# Reading an antibody interface, mutation by mutation

Target, a putative pterin-4-alpha-carbinolamine dehydratase from Phycisphaerae: MANKLSSDEINTKMSRIPHWSRSGDLIERTFVFPDFIASMRFVNQISIEAERTQHHPDILVKYNKVTLGYSTHDAGGLTFKDFDGAIAADAACGI

Starting antibody Fv: VH: EVQLVESGGGLVQPGGSLRLSCAASGFTLSNYLIHWVRQAPGKGLEWVAAIVAYADRTYYADSVKGRFTISADTSKNTAYLQMNSLRAEDTAVYYCSRYSIKTQEIVWGQGTLVTVSS VL: DIQMTQSPSSLSASVGDRVTITCRASQDIFDQLAWYQQKPGKAPKLLIYSADTLESGVPSRFSGSRSGTDFTLTISSLQPEDFATYYCQQYIVTRQTFGQGTKVEIK

A model of the two together, with the target as the first chain:
């Protein structure tokens, strides 16, 4: 449903999420927490948002570190949903 | 010490406008999701709006969408709630709050009263 | 939106009674639930967060528990200063929601 973003649109949106990195059609950030339980609380919040929006990140948990990766497979590139997800994740965690 | 202080409440006529302030101290406001929550006299608590200031991303309850605007001034470490087209049902004490699931800290201000009446 | 259904809406109890207030979420919110106490003319005071963690300075007679989407606030021995209205709140998502409140009246 969401349209693939142009390179200029992606560059603009990346500037608003400075803690995320881009690798091709993937944007990614690793979050660090005090302990495993805090990591899982963050994952639980992300899971609720992903189900609400029907847009799911890759989630990798390594103890107190959570790596989120957003991409939009159906669009063949990054969409506004990937950036909305990144912003929501940043808001939940704080900077 | 982390603190939030609301101000700008008062008496206003229906159809009028008012701007509330939420001044933060002890933390950088633009790094957090800031909420406004209100409570009408004798009623429960109602979430109103939220802002992620560094991403200029805003969220609104349906009851205020189109009439209220949440914003932030990072240089003053302050969030604002601009309330336009005020109605009697907007009469409430307005609180701002900060939540962080990461730190488990929940912080509320003391509230500011807005009265909308002729 | 995640609905929070709180019960009862009011109750009367005597000093020393065990009081139980419940809150049910319309979907899983894990442990991201807070309990607040509010006295007339005062701002809400945080009692419990993360479903069962007591806020600093809150008396140990207050406790919280969770079973799935059902959450309980318990006052083990009601004191005169506990006459108040109590609210639950989910904060798992940006659009926070609150229970309708439970007014605890002393007989």
């Amino acid at each position: 449903m969401a349209n693939k973003l142009s390179s200029d649109e992606i560059n603009t949106k990346m500037s608003r999420i400075p803690h995320w990195s881009r690798s091709g059609d993937l944007i990614e950030r690793t979050f660090v927490f005090p302990d495993f339980i805090a990591s899982m609380r963050f994952v639980n919040q992300i899971s609720i948002e992903a189900e609400r929006t029907q847009h799911h990140p890759d989630i990798l948990v390594k103890y107190n570190k959570v790596t989120l990766g957003y991409s939009t497979h159906d669009a063949g590139g990054l969409t506004f949903k990937d950036f909305d997800g990144a912003i929501a994740a940043d808001a939940a965690c704080g900077i | 010490e982390v603190q939030l202080v609301e101000s700008g409440g008062g008496l206003v006529q229906p159809g009028g406008s008012l701007r509330l302030s939420c001044a933060a101290s002890g933390f950088t406001l633009s790094n957090y999701l800031i909420h406004w929550v209100r409570q009408a006299p004798g009623k429960g608590l109602e979430w109103v709006a939220a802002i992620v200031a560094y991403a200029d991303r805003t969220y609104y309850a349906d009851s205020v969408k189109g009439r209220f605007t949440i914003s932030a001034d990072t240089s003053k470490n302050t969030a604002y709630l601009q309330m336009n087209s005020l109605r009697a049902e907007d009469t409430a004490v307005y609180y701002c709050s900060r939540y962080s699931i990461k730190t488990q800290e929940i912080v509320w201000g003391q509230g500011t009263l807005v009265t909308v009446s002729s | 939106d995640i609905q929070m259904t709180q019960s009862p809406s009011s109750l009367s109890a005597s000093v020393g009674d065990r009081v139980t207030i419940t809150c049910r979420a319309s979907q899983d919110i894990f442990d991201q639930l807070a309990w607040y106490q509010q006295k007339p003319g005062k701002a809400p005071k945080l009692l419990i967060y993360s479903a069962d963690t007591l806020e600093s300075g809150v008396p140990s007679r207050f406790s919280g528990s969770r079973s799935g989407t059902d959450f309980t606030l318990t006052i083990s021995s009601l004191q005169p200063e506990d006459f108040a209205t109590y609210y639950c709140q989910q904060y798992i998502v940006t659009r926070q929601t609150f229970g309708q409140g439970t007014k605890v009246e002393i007989k």

The site spans the target's helix around R41 to I48, its C-terminal stretch through I95, and neighboring strands and loops. Numbering runs sequentially along each chain. Binder residues are marked VH or VL, and unmarked residues belong to the target.

All structures and mutation effects here are computed, not measured. Each design is compared with the template, the best design so far.

## CDR-H2 and the surrounding loops

What does VH V52M do in CDR-H2?

Prediction: It gives a better predicted binder and becomes the template. Valine packs against A91, while methionine also reaches G94 and I95. A longer, flexible nonpolar side chain probably covers the target's C-terminus more fully.

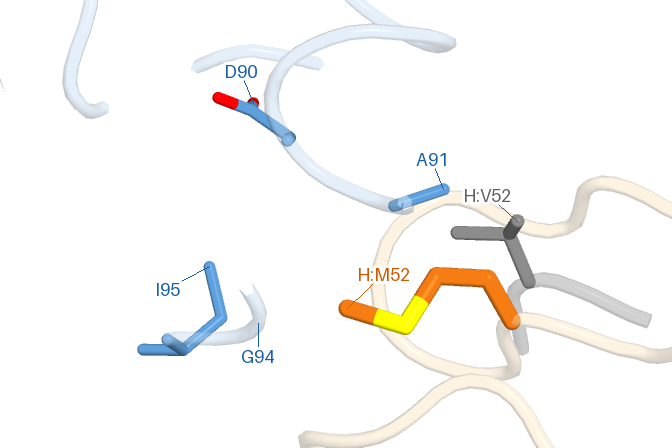
VH V52M beside D90, A91, G94 and I95, with the old side chain gray, the new one orange and target residues blue. In every panel, a dashed line is a polar contact in that particular model; some don't hold up in repeat predictions, and the text doesn't count them.

How does VL F30L/S50D fare?

Prediction: It comes out behind in the prediction. Leucine keeps phenylalanine's contacts with N44 and I48, and aspartate adds a salt bridge to R41, but CDR-H3 loses packing on F33 and C93. An extra salt bridge need not improve the whole interface.

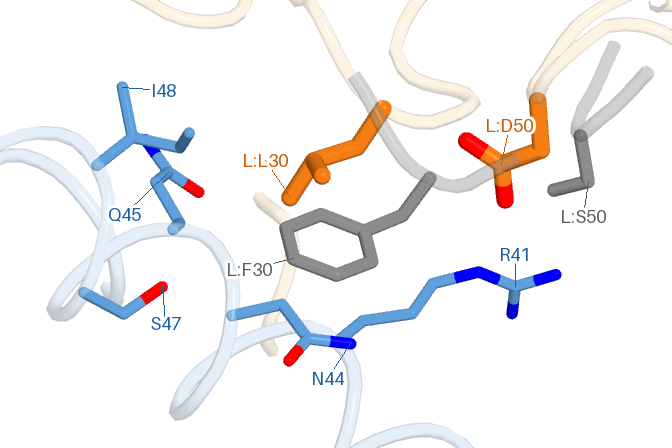
VL F30L/S50D with R41, N44, Q45, S47 and I48.

What follows from VH N31I/Y59R with VL V93N?

Prediction: Binding is predicted to be far weaker. In the template, VH N31 packs on I95 and shares a backbone hydrogen bond with it, VH Y59 grazes A88 and A91, and VL V93 rests on I48. The mutant has no reliable placement, leaving the cause unresolved.

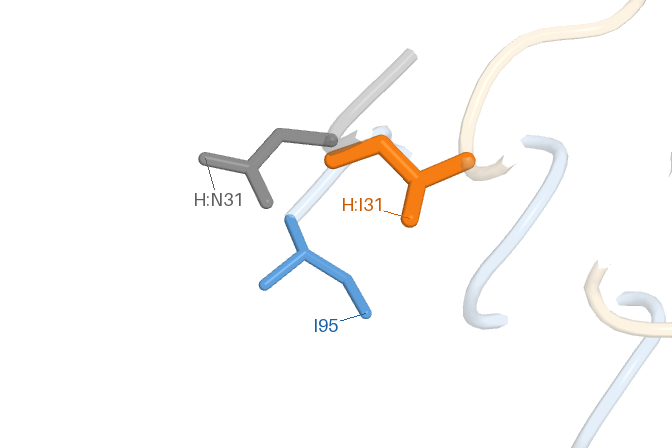
VH N31I with I95.

What about VH N31D/I101M with VL F30L?

Prediction: This is a much poorer predicted binder. The mutations alter contacts with I95, with R41, F42 and C93 (VH I101), and with N44 and I48. Disturbing several patches together may be too much, but the modelled complex is too uncertain to tell.

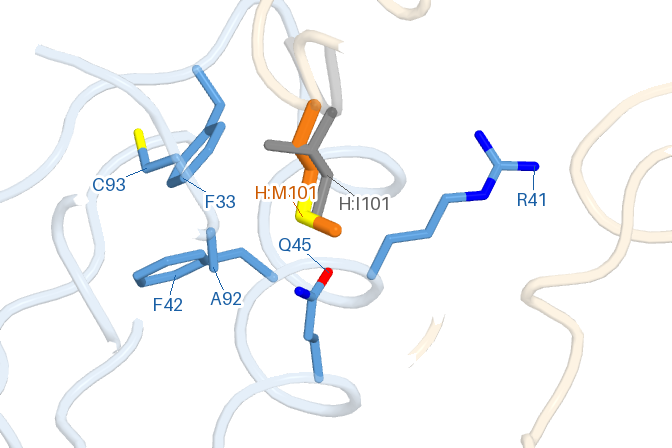
VH I101M with F33, R41, F42, Q45, A92 and C93.

How does VH Y59T with VL D31G/S50N compare?

Prediction: It is predicted to bind more weakly. Glycine removes VL D31's salt bridge to R41, and VH T59 makes no lasting contact. VL N50 packs on R41, but a neutral amide probably cannot replace the lost charge.

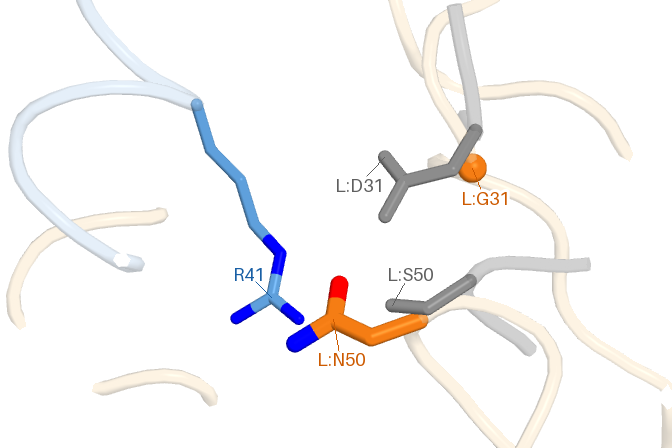
VL D31G/S50N with R41.

## CDR-H3 and the contacts on either side

What is the effect of VH K102R in CDR-H3?

Prediction: The design is predicted to bind more tightly and becomes the template. Arginine keeps lysine's packing on F33 and C93 and adds hydrogen bonds to the backbone of V32, G94 and I95. Its guanidinium group offers several donors, which apparently outweigh sitting near the positive R29.

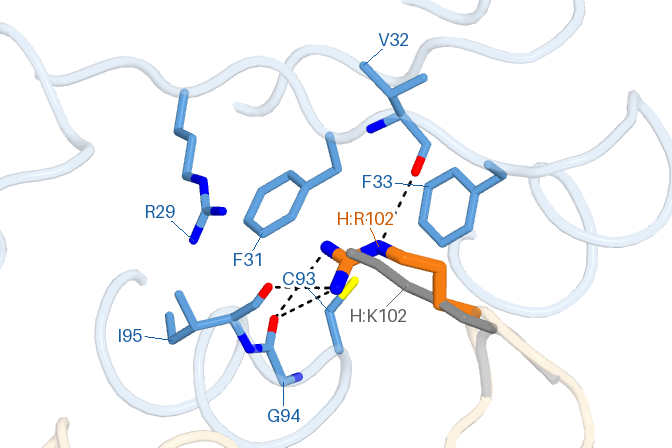
VH K102R with R29, F31, V32, F33, C93, G94 and I95.

Where does VH M52L with VL F30G/I92N land?

Prediction: It falls far behind in the prediction, with no dependable binding position. In the template, VH M52 covers A91 and G94, VL F30 covers N44 and I48, and VL I92 covers Q45 and I48. Stripping two nonpolar side chains from that helix is a plausible cause.

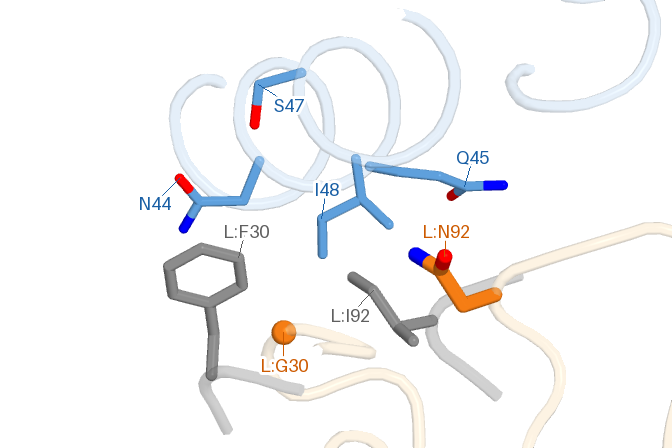
VL F30G/I92N with N44, Q45, S47 and I48.

What happens with VH N31S/R102Y and VL F30M?

Prediction: Predicted binding is much weaker, and the Fv finds no convincing position. Tyrosine cannot reproduce arginine's fan of backbone hydrogen bonds, though the changes facing I95 and I48 could also be responsible.

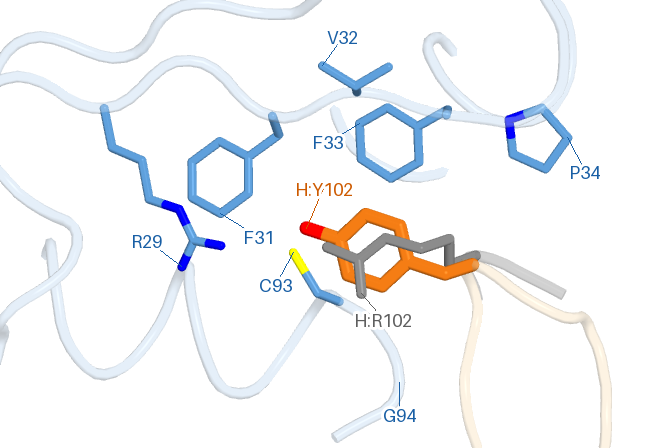
VH R102Y with R29, F31, V32, F33, P34, C93 and G94.

What does VH Y59H do in CDR-H2?

Prediction: It makes a poorer predicted binder. Tyrosine only brushes A88 and A91, histidine makes no persistent contact, and VH R102 loses its hydrogen bond to I95. Tyrosine may help position nearby residues, since its own contacts explain little.

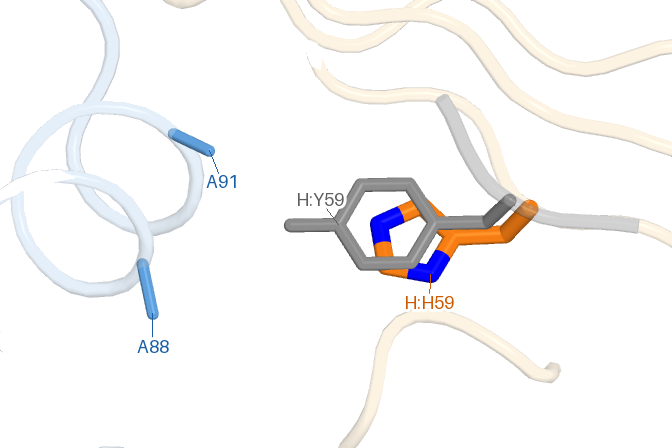
VH Y59H with A88 and A91.

And VL F30T in CDR-L1?

Prediction: This design comes out far behind in the prediction. The ring that lies across N44 and I48 gives way to a small polar side chain, and the model no longer places the Fv reliably. This single mutation suggests that the helix needs broad nonpolar cover.

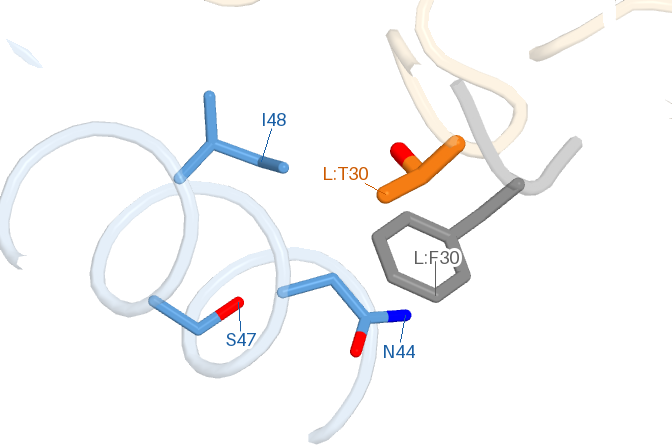
VL F30T with N44, S47 and I48.

## Around H19 and R41

How does VH Y54H/Y59R with VL D28S fare?

Prediction: It is predicted to bind less tightly. VH Y54 packs on P18, H19 and I95 and hydrogen-bonds to H19, whereas histidine keeps only I95. VH R59 approaches the target's R52, a possible repulsion. VL S28 skims I48 just as aspartate does.

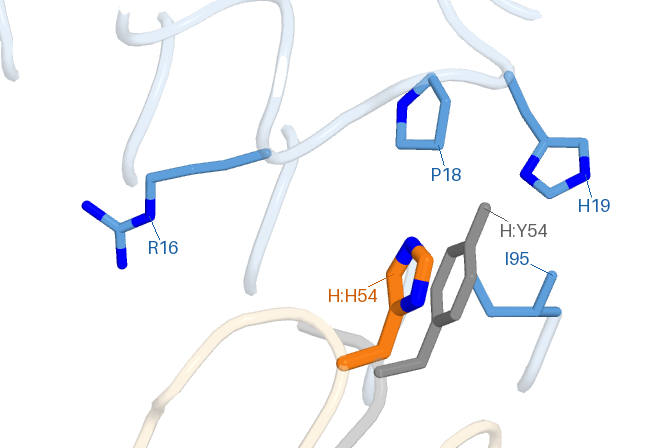
VH Y54H with R16, P18, H19 and I95.

What comes of VH Y59K/Q104H with VL I92P?

Prediction: The result is a far poorer predicted binder. Proline gives up VL I92's packing on Q45 and I48 and its backbone hydrogen bond to Q45. VH H104 only grazes R41, where glutamine packs, and VH K59 makes no stable contact. Any of these losses may contribute.

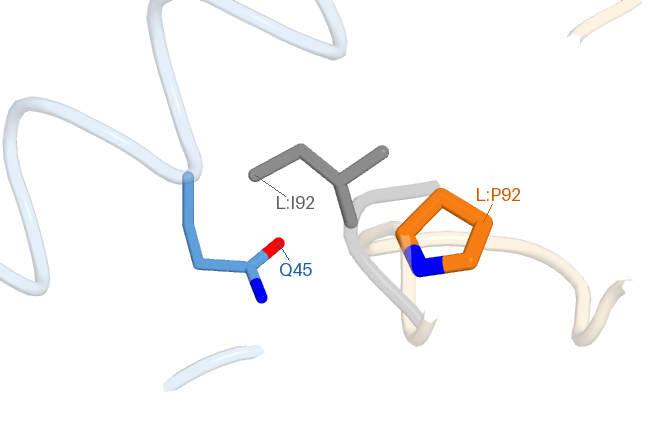
VL I92P with Q45, the old binder overlaid on the new pose.

What does VH Q104G do in CDR-H3?

Prediction: It is predicted to bind far more weakly. Packing on R41 dwindles, and VH R57 loses its salt bridge to D84. Glycine may loosen the loop, since the contacts alone hardly explain so large a drop.

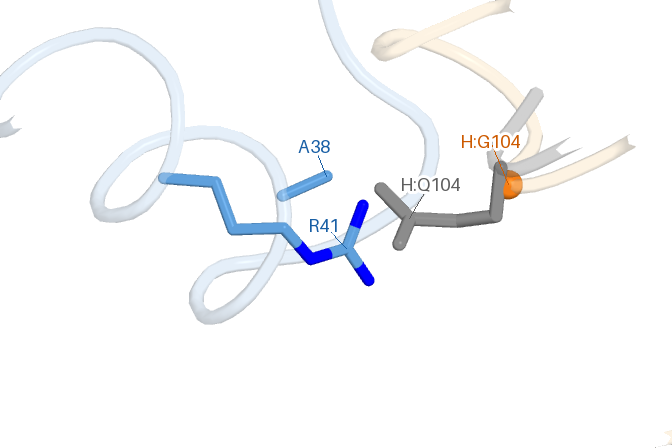
VH Q104G with A38 and R41.

And VH Q104W at the same position?

Prediction: It also lands far behind in the prediction. Despite its size, tryptophan scarcely meets R41, and the hydrogen bonds from VH Y54 to H19 and VH R102 to I95 disappear. Its bulk may shift the Fv.

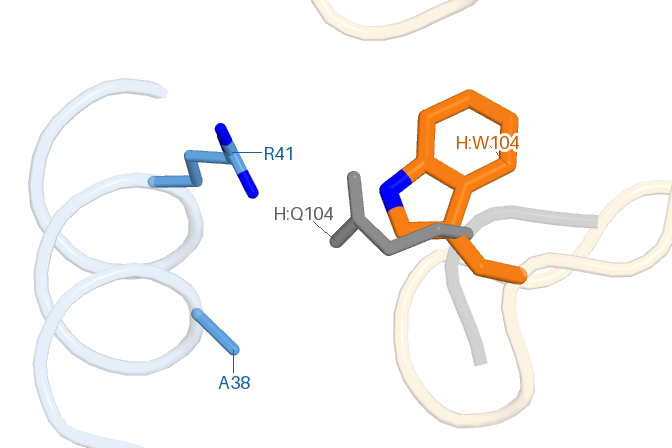
VH Q104W with A38 and R41.

## The heavy-chain loops and the helix faces

How does VH L29V/R57L compare?

Prediction: It comes out ahead in the prediction and becomes the template. VH L57 keeps arginine's packing on I87 but loses the salt bridge to D84. VH D56's salt bridge to R16 and VH R102's bond to I95 also go. Leucine may suit the nonpolar I87, although VH position 29, in steady contact neither before nor after, could act indirectly.

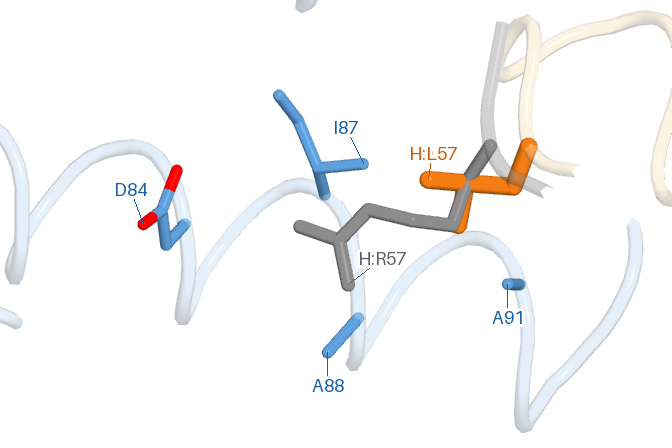
VH R57L with D84, I87, A88 and A91.

What about VH Y54F/Q104A with VL V93T?

Prediction: This is a better predicted binder and is carried forward. VH F54 keeps P18 and I95 but lets go of H19, VH A104 leaves R41, and VL T93 brushes I48 as valine does. VL I92 also loses its hydrogen bond to Q45. These losses do not explain the gain. They do suggest that VH position 104 need not touch R41: alanine may avoid both glycine's flexibility and tryptophan's bulk.

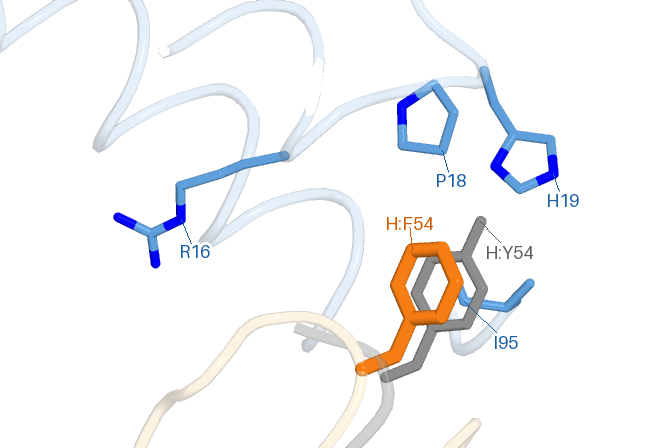
VH Y54F with R16, P18, H19 and I95.

What is the effect of VH F54I in CDR-H2?

Prediction: Predicted binding becomes far weaker. Phenylalanine packs against P18 and I95, while isoleucine holds neither. Being nonpolar seems insufficient here without the reach and flat face of a ring.

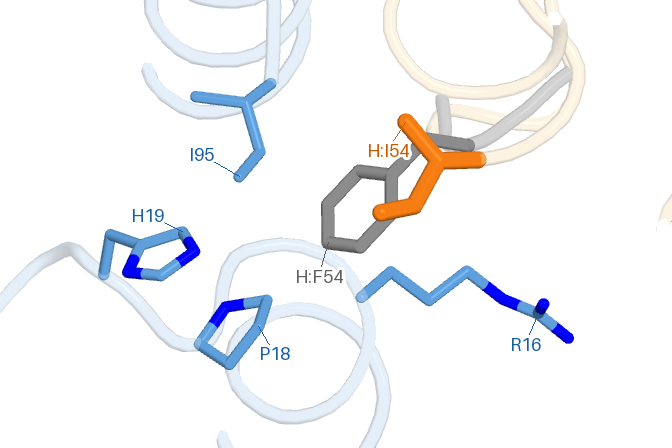
VH F54I with R16, P18, H19 and I95.

How does VH L33S with VL F30W fare?

Prediction: It trails far behind in the prediction, without a trustworthy pose. Serine removes the nonpolar side chain with which VH L33 packs on A91, and tryptophan enlarges the ring facing N44 and I48. Either lost packing or crowding could be responsible.

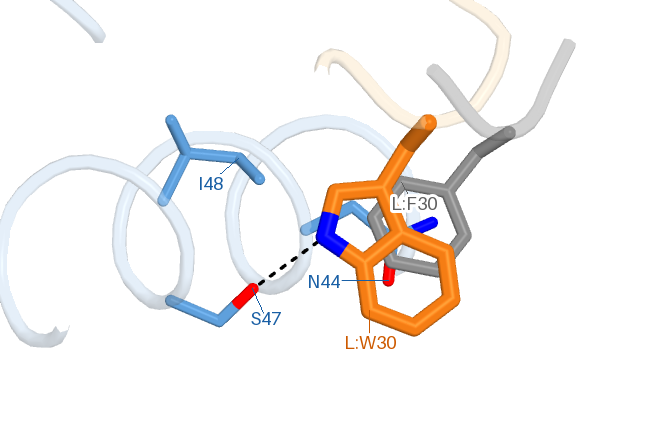
VL F30W with N44, S47 and I48.

## What the target asks of a binder

The best design carries VH L29V/V52M/Y54F/R57L/K102R/Q104A and VL V93T. It is a far better predicted binder than the start, with a confidently modelled interface.

Its sequence: VH: EVQLVESGGGLVQPGGSLRLSCAASGFTVSNYLIHWVRQAPGKGLEWVAAIMAFADLTYYADSVKGRFTISADTSKNTAYLQMNSLRAEDTAVYYCSRYSIRTAEIVWGQGTLVTVSS VL: DIQMTQSPSSLSASVGDRVTITCRASQDIFDQLAWYQQKPGKAPKLLIYSADTLESGVPSRFSGSRSGTDFTLTISSLQPEDFATYYCQQYITTRQTFGQGTKVEIK

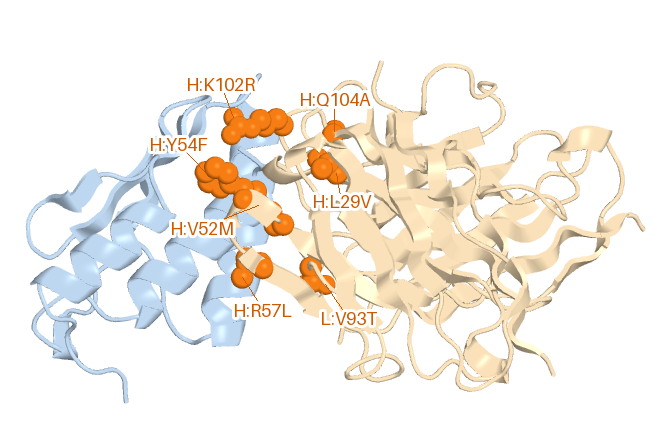
The final complex, with the target pale blue, the binder pale orange and side chains that differ from the start as orange spheres.

The predictions favor nonpolar cover of the target's C-terminal region: methionine at VH 52 for A91 and I95, a six-membered aromatic ring at VH 54 for P18 and I95, and probably leucine at VH 57 for I87. At VH 102 they favor arginine, which packs on F33 and C93 and hydrogen-bonds to the target's backbone.

Along the R41 helix, they favor phenylalanine at VL 30 for N44 and I48. VH I101, VL I92 and the salt bridge from VL D31 to R41 also look worth keeping, as do VH N31 and VH L33 near the C-terminus, though these change only in combination with other mutations.

They disfavor threonine at VL 30, isoleucine at VH 54, glycine or tryptophan at VH 104, and replacing VH Y59. Overall, well-fitted packing and backbone hydrogen bonds appear to matter more to predicted binding than accumulating salt bridges.